# Reading a minibinder's interface with a HIT family protein

The target is a histidine triad (HIT) family protein from Candidatus Cloacimonadota. Its binding site combines an exposed strand with a neighboring helix, where nonpolar side chains lie among acidic ones.

Target sequence: MNCIFCNIPPEAYVVENTHFFAIKDRAPVTKGHALIISKRHFQTFFEVSPEEILYLREIVLLLKAALDDEFQPEGFNLGMNCGRHAGQTIFHFHLHIIPRYADDNPDEKTGGLREYIQDIL

The starting minibinder has 82 residues: MTIKEKMREEADENGFEVIAVARLREDPSDKRDGLRAARIVARDVAELHRSQGDKDAEVRIVLDRDKKTGRGFLFILKKKEQ

Here is the predicted structure of the unmutated complex.
């Protein structure tokens, strides 16, 4: 299998639960930028099972708590690119969690969802 | 045997399942802040499971350190239904 997300060694996991794990992004937008990645190989949020959705929420909260503790961010962007024409480049489910800080968005009109969801791979 | 594998075996022997694991920072100078965040998450996890039908869900936090690497880990355990 040639999927890079299927072959991530567990040593890289920052958090994990039954269905998901998280790693640091290789090219972080902000400090603490992480990816939540499914253990099962499927492509988008539209294929998340009912059981998996519970675990997705759990790992998002666990990762948020860890990021809050380490970085004290002022907010987060959560984002997914679902499909090639939405900018998805790795066809294995992943959710970006991007911590935001006061100096990232001093105008409050920049740094919104439209500007910060990129699949940088 | 890794620390994660040892914890899963110990949890199972005591009627618990490991439902989440978090790797902690190398700088443990403020253990209280990390434990506070972990308690908040554990409360939220327990409430989620109760809302899904396991109204007596029991969730516990265990902190442990890998003696080989010095790396700290946080485990969230849920008592098995039975």
């Amino acid at each position: 299998m040639n999927c890079i997300f299927c072959n991530i060694p567990p040593e890289a996991y920052v958090v994990e639960n039954t269905h998901f794990f998280a790693i640091k992004d290789r090219a972080p937008v902000t400090k603490g930028h992480a990816l939540i990645i499914s253990k099962r190989h499927f492509q988008t949020f539209f294929e998340v099972s009912p059981e998996e959705i519970l675990y997705l929420r759990e790992i998002v909260l666990l990762l948020k708590a860890a990021l809050d503790d380490e970085f004290q961010p002022e907010g987060f962007n959560l984002g997914m690119n679902c499909g090639r024409h939405a900018g998805q480049t790795i066809f294995h489910f992943h959710l970006h969690i991007i911590p935001r800080y006061a100096d990232d968005n001093p105008d409050e009109k920049t740094g919104g969802l439209r500007e910060y969801i990129q699949d940088i791979l | 045997m890794t620390i994660k594998e040892k914890m899963r075996e110990e949890a199972d022997e005591n009627g618990f399942e490991v439902i989440a694991v978090a790797r902690l920072r190398e700088d443990p100078s403020d253990k209280r802040d990390g434990l506070r965040a972990a308690r908040i998450v554990a409360r939220d996890v327990a409430e989620l499971h109760r809302s899904q039908g396991d109204k007596d869900a029991e969730v516990r936090i265990v902190l442990d350190r890998d003696k080989k690497t010095g790396r700290g880990f946080l485990f969230i355990l849920k008592k098995k239904e039975q």

The binder's first strand pairs with target Val14 and Glu16, while its second helix lies along the target helix from Leu54 to Asp69. Each step alters the baseline, the best design so far. All structures and outcomes here are computed predictions, with nothing measured at the bench.

## Val45Met and Ile76Gln

Binder Val45, in the second helix, rests against target Glu58, and Ile76, in the binder's third strand, grazes target Leu62. What happens with Val45Met and Ile76Gln?

Predicted affinity falls, and the baseline stays. The variant has no reliably modelled placement, so the cause is uncertain, though polar glutamine may be a poor neighbor for leucine.

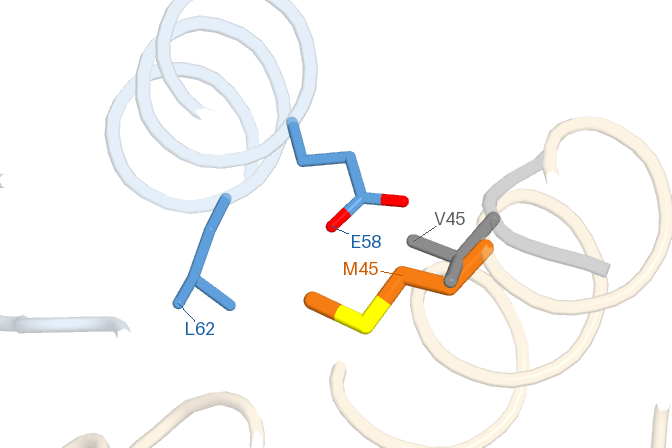
Val45Met is shown near target Glu58 and Leu62, with the old side chain gray, the new one orange and target residues blue. Dashes in these pictures mark polar contacts in a single prediction; the text follows the consensus of the predictions, so the two can differ.

## Lys4Gly and Val41Met

Lys4, in the binder's first helix, forms a salt bridge with target Glu16, and Val41, in its second, touches target Leu62. How do Lys4Gly and Val41Met fare?

They lower predicted affinity and are dropped. No dependable complex emerges, but glycine cannot keep the bridge, and methionine might crowd the helix contact.

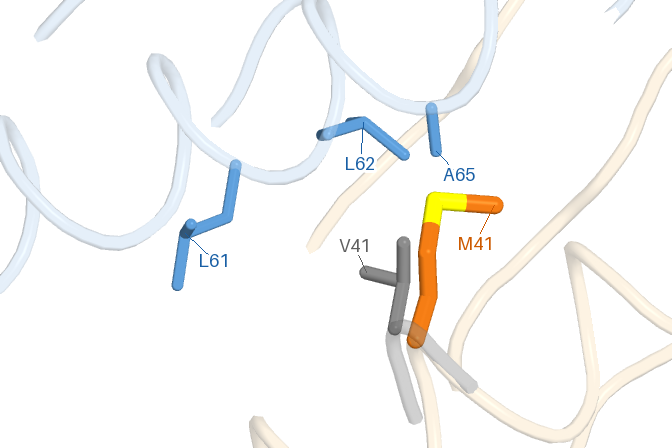
Val41Met appears with target Leu61, Leu62 and Ala65.

## Ala20Glu and Val21Ser

On the binder's first strand, Ala20 lightly contacts target Glu16, Asn17 and Leu62, while Val21 shares a backbone hydrogen bond with that glutamate. What follows from Ala20Glu and Val21Ser?

Predicted affinity falls, so neither is kept. The binding geometry is unresolved, but the new glutamate plausibly fits badly in acidic surroundings, and serine favors strands less than valine does.

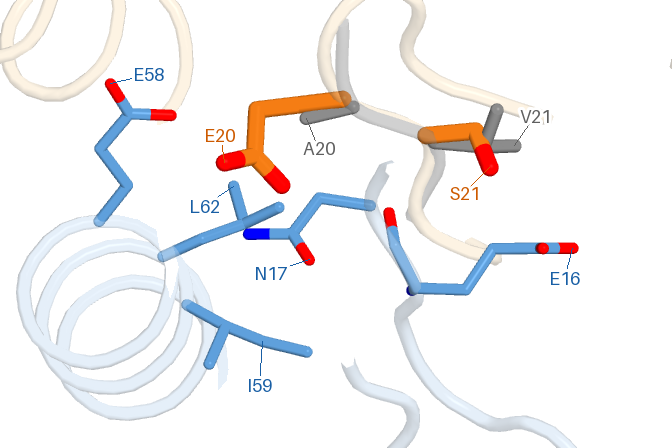
Ala20Glu and Val21Ser are overlaid on the earlier pose, near target Glu16, Asn17 and Leu62.

## Arg23Gln and Arg25Phe

Binder Arg23 pairs with target Val14 and hydrogen-bonds to the backbone of target Glu11. In the following loop, binder Arg25 leans on target Glu70. What do Arg23Gln and Arg25Phe do?

Predicted affinity holds about level, and the baseline stands. Gln23 keeps Val14 but loses Glu11, Phe25 touches target Val14, Lys24 and Glu70, and binder Val41 reaches target Leu61. Gains and losses may cancel.

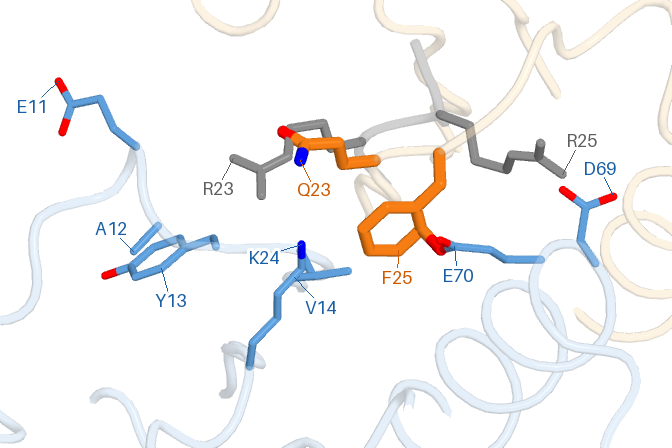
Arg23Gln and Arg25Phe are drawn with target Glu11, Val14, Lys24 and Glu70.

## Arg25Pro and Asp33Lys

Binder Arg25 contacts target Glu70, while Asp33, in the binder's second helix, sits near the like charge of target Asp69. Which way do Arg25Pro and Asp33Lys move things?

Predicted affinity goes down, and both are discarded. With no trustworthy complex, contacts cannot explain it. Proline might distort the loop and mask any benefit of reversing the charge.

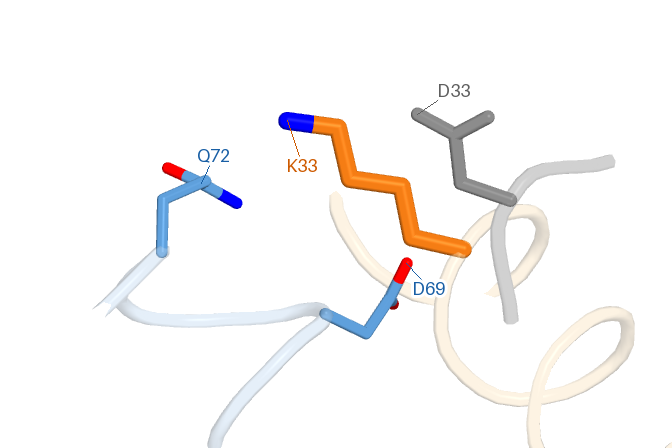
Asp33Lys is shown beside target Asp69 and Gln72.

## Val21Ile and Asp33His

Binder Val21 holds target Glu16 through its backbone, and binder Asp33 still faces target Asp69. What about Val21Ile with Asp33His?

Predicted affinity rises, making this the baseline. Ile21 keeps the backbone bond and also presses against Glu16, His33 only brushes Asp69, and binder Ala37 meets target Ala65. Extra packing, relief of charge repulsion or both could be responsible.

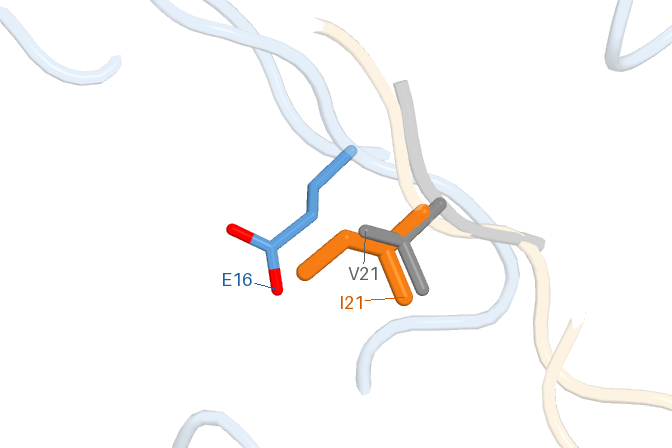
Val21Ile is shown with target Glu16.

## Arg23Pro and Leu48Tyr

Binder Arg23 bonds to target Glu11 and Val14, while Leu48, in the binder's second helix, skims target Leu54 and Glu58. What comes of Arg23Pro and Leu48Tyr?

Predicted affinity rises sharply, and both join the baseline. Pro23 trades the old bonds for contact with target Ala66, and Tyr48 lies against target Glu51 and Leu54. Binder Ile19 gains a backbone bond to target Thr18, and binder Ala20 and Ala22 meet target Asn17 and Val15, respectively.

Binder Lys4 loses its salt bridge, and binder Arg25 and Ala37 lose packing contacts. A resettled strand and the broad aromatic ring may outweigh those losses, though neither change can be credited alone.

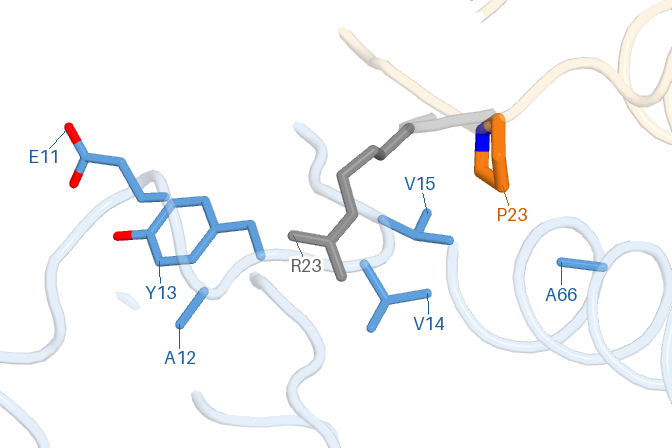
Arg23Pro appears with target Glu11, Val14, Val15 and Ala66.

## Arg8Asn and Ala20Tyr

Arg8, in the binder's first helix, forms a salt bridge with target Glu16 near target Lys39, and binder Ala20 sits against target Asn17. How does the design respond to Arg8Asn and Ala20Tyr?

Its predicted affinity falls steeply, and the baseline stays. The variant cannot be placed with confidence. Asparagine lacks the bridging charge, and tyrosine may be too bulky here.

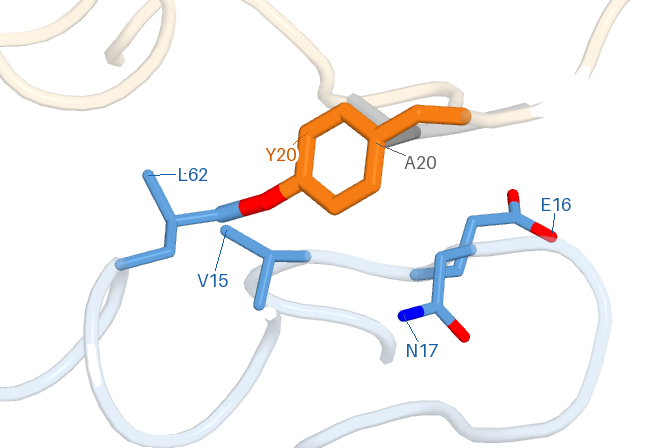
Ala20Tyr is drawn with target Val15, Glu16, Asn17 and Leu62.

## Ala20Asn and His33Arg

Binder Ala20 touches target Asn17, and binder His33 now rests on target Ala65, Asp68 and Asp69. Where do Ala20Asn and His33Arg lead?

They bring a large fall in predicted affinity and are set aside. No clear binding arrangement emerges. Arginine would seem to suit acidic neighbors, so crowding at position 20 is one unproven possibility.

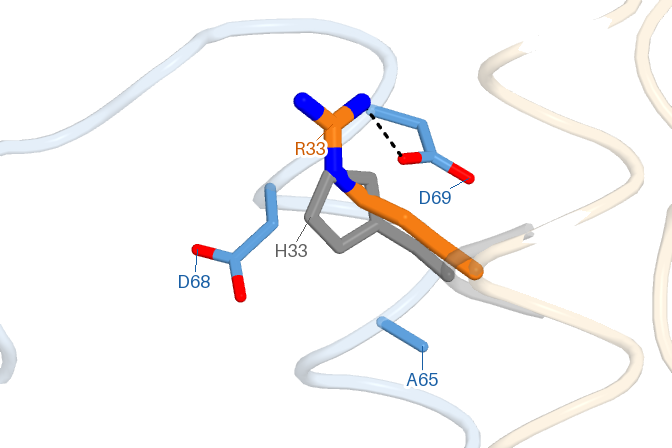
His33Arg is shown near target Ala65, Asp68 and Asp69.

## Gly34Lys and Val41Lys

In the binder's second helix, Gly34 scarcely reaches target Ala65 and Asp69, while Val41 nestles among target Glu58, Leu61 and Leu62. What is the effect of Gly34Lys and Val41Lys?

Predicted affinity falls far below the baseline, which stands. The complex is uncertain, but burying Lys41's charge against leucines could be costly even on an acidic target.

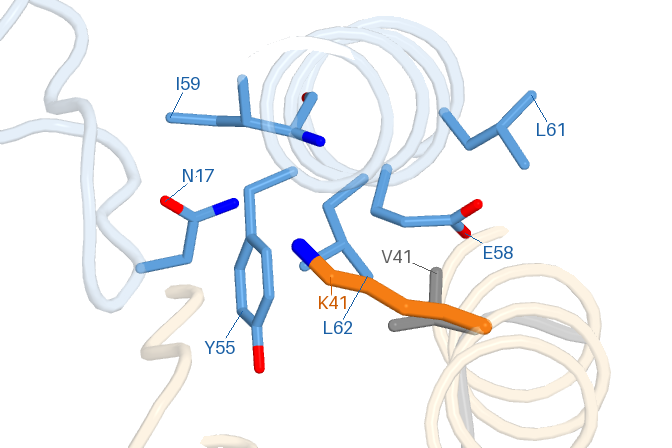
Val41Lys is overlaid on the earlier pose, near target Glu58, Leu61 and Leu62.

## Ala20Arg and Gly34Asn

Binder Ala20 abuts target Asn17, and binder Gly34 grazes target Ala65 and Asp69. What should we expect from Ala20Arg and Gly34Asn?

Predicted affinity falls heavily, and neither is retained. There is no reliable placement to inspect, but every larger residue tried at position 20 accompanies a loss, suggesting that space there is tight.

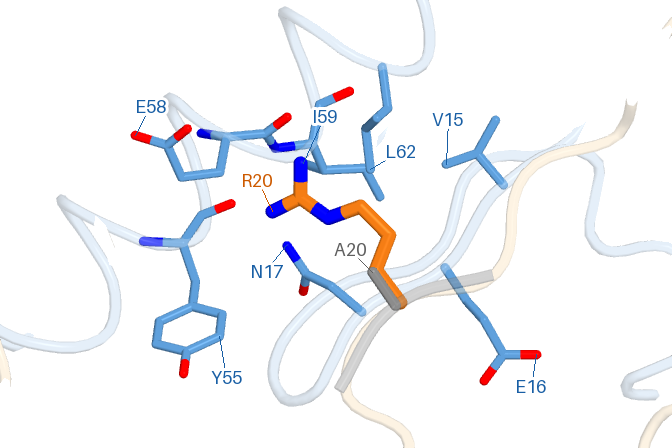
Ala20Arg is overlaid on the earlier pose, near target Asn17, Tyr55, Glu58 and Leu62.

## Ile21Glu and Val45Met

Binder Ile21 bonds to and lies against target Glu16, while binder Val45 lightly contacts target Leu54, Tyr55 and Glu58. How do Ile21Glu and Val45Met compare?

The fall in predicted affinity is large, so the baseline stays. Glu21 keeps the backbone bond but probably repels Glu16. Met45 presses on all three neighbors, and binder Gly34 gains a backbone bond to target Asp69. Yet binder Tyr48 loses target Glu51, and binder His49 loses its bond to target Tyr55, perhaps because methionine displaces the helix.

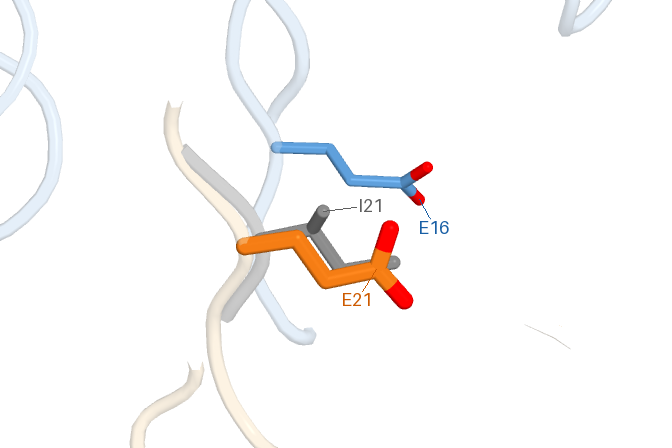
Ile21Glu is shown beside target Glu16.

## Asp30Met and Gly34Met

Binder Asp30, in a loop, just reaches target Asp69, and binder Gly34 brushes target Ala65 and Asp69. What happens with Asp30Met and Gly34Met?

Predicted affinity rises, and both are carried forward. Met30 rests on target Glu70, while Met34 covers target Leu62, Ala65 and Ala66. Binder His33 and Met34 make backbone hydrogen bonds to Asp69, although binder Arg25 lets go of it and binder Pro23 leaves Ala66. Filling a nonpolar patch and removing an acid may both contribute.

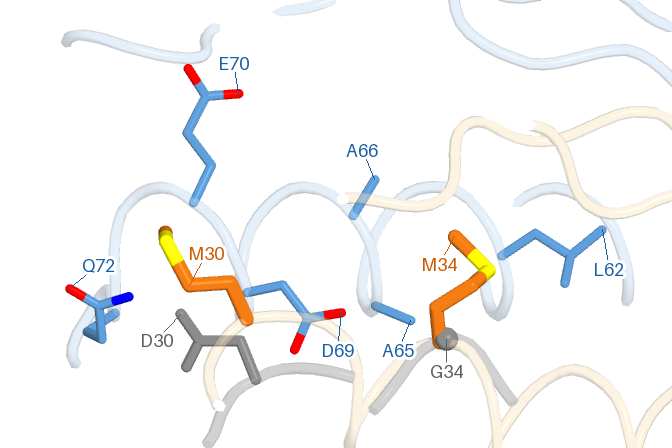
Gly34Met and Asp30Met appear with target Leu62, Ala65, Ala66, Asp69 and Glu70.

## Ile19Val and His33Asn

Binder Ile19 pairs with target Thr18 and touches target Tyr55, while binder His33 contacts target Ala65, Asp68 and Asp69. What do Ile19Val and His33Asn bring?

Predicted affinity is essentially unchanged, and the baseline stays. Val19 keeps the pairing but loses Tyr55, whereas Asn33 preserves histidine's contacts and adds a hydrogen bond to Asp69. These effects may offset each other.

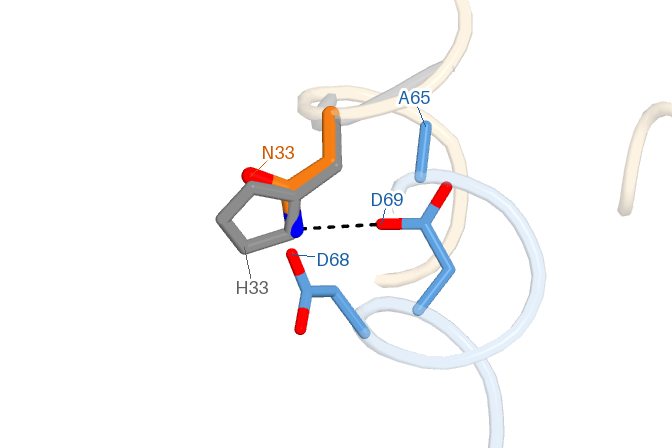
His33Asn is drawn with target Ala65, Asp68 and Asp69.

## Met30Glu and Val41Ile

Binder Met30 lies on target Glu70, and binder Val41 on target Glu58, Leu61 and Leu62. How do Met30Glu and Val41Ile perform?

Predicted affinity falls, and the pair is dropped. Glu30 only grazes target Asp69, Ile41 keeps valine's partners, and binder Ala22 loses target Val15. Returning an acid to this acidic region may hurt, as may isoleucine's extra bulk.

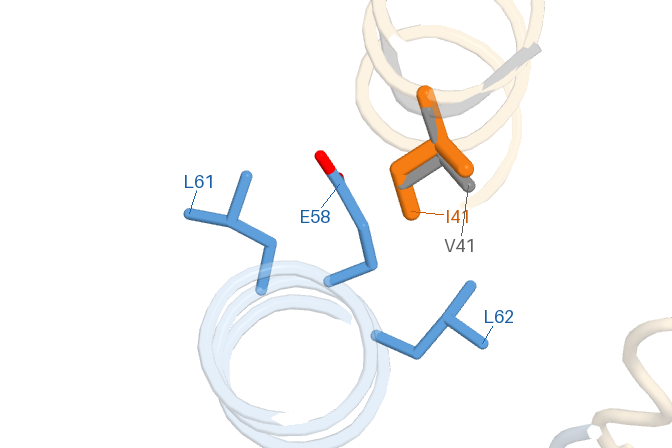
Val41Ile is shown among target Glu58, Leu61 and Leu62.

## Ile21Glu and Arg25Pro

Binder Ile21 pairs with target Glu16, and binder Arg25 now forms a salt bridge with target Glu70. What results from Ile21Glu and Arg25Pro?

Predicted affinity falls sharply, leaving the baseline in place. Glu21 keeps its backbone bond but again brings like charges together. Pro25 forfeits the bridge and, along with binder Met30, touches target Asp69, which binder His33 releases. Repulsion and a rearranged loop are both plausible causes.

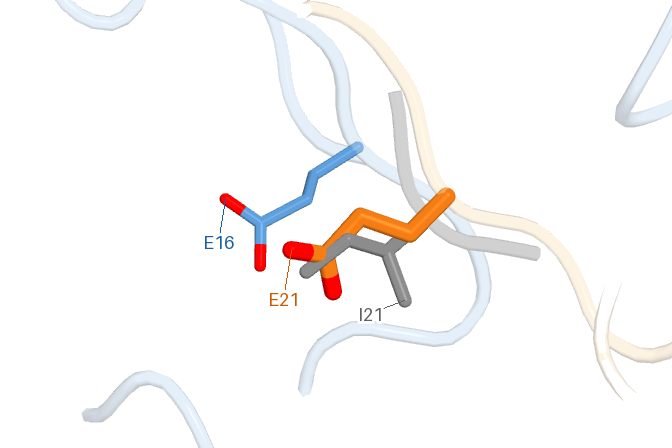
Ile21Glu appears next to target Glu16.

## The overall design and its interface

The best design comes from the Asp30Met and Gly34Met step and also carries Val21Ile, Arg23Pro, Asp33His and Leu48Tyr. Its interface is confidently modelled, and its predicted affinity is far above the start's.

Its sequence: MTIKEKMREEADENGFEVIAIAPLREDPSMKRHMLRAARIVARDVAEYHRSQGDKDAEVRIVLDRDKKTGRGFLFILKKKEQ

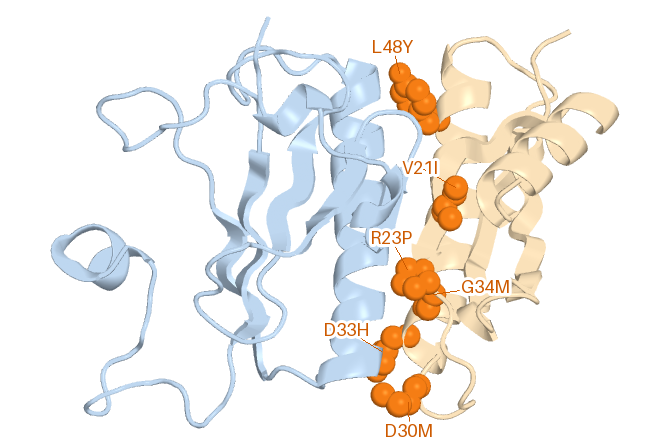
The whole final complex shows the target in pale blue and the binder in pale orange, with side chains that differ from the start as orange spheres.

What, then, does this target want? Because changes come in pairs, each preference is an inference. The predictions favor a binder strand whose backbone pairs with target Glu16 and Thr18, with small alanine at position 20 and nonpolar isoleucine at 21. Proline is accommodated at 23, and binder Arg8 and Arg25 supply salt bridges to target Glu16 and Glu70.

Against the target helix, they favor methionine at binder positions 30 and 34, a neutral polar histidine or asparagine at 33, compact valine at 41 and aromatic tyrosine at 48. They disfavor designs with larger residues at binder positions 20, 41 or 45, acids at 21 or 30, proline at 25, or glutamine in place of Ile76.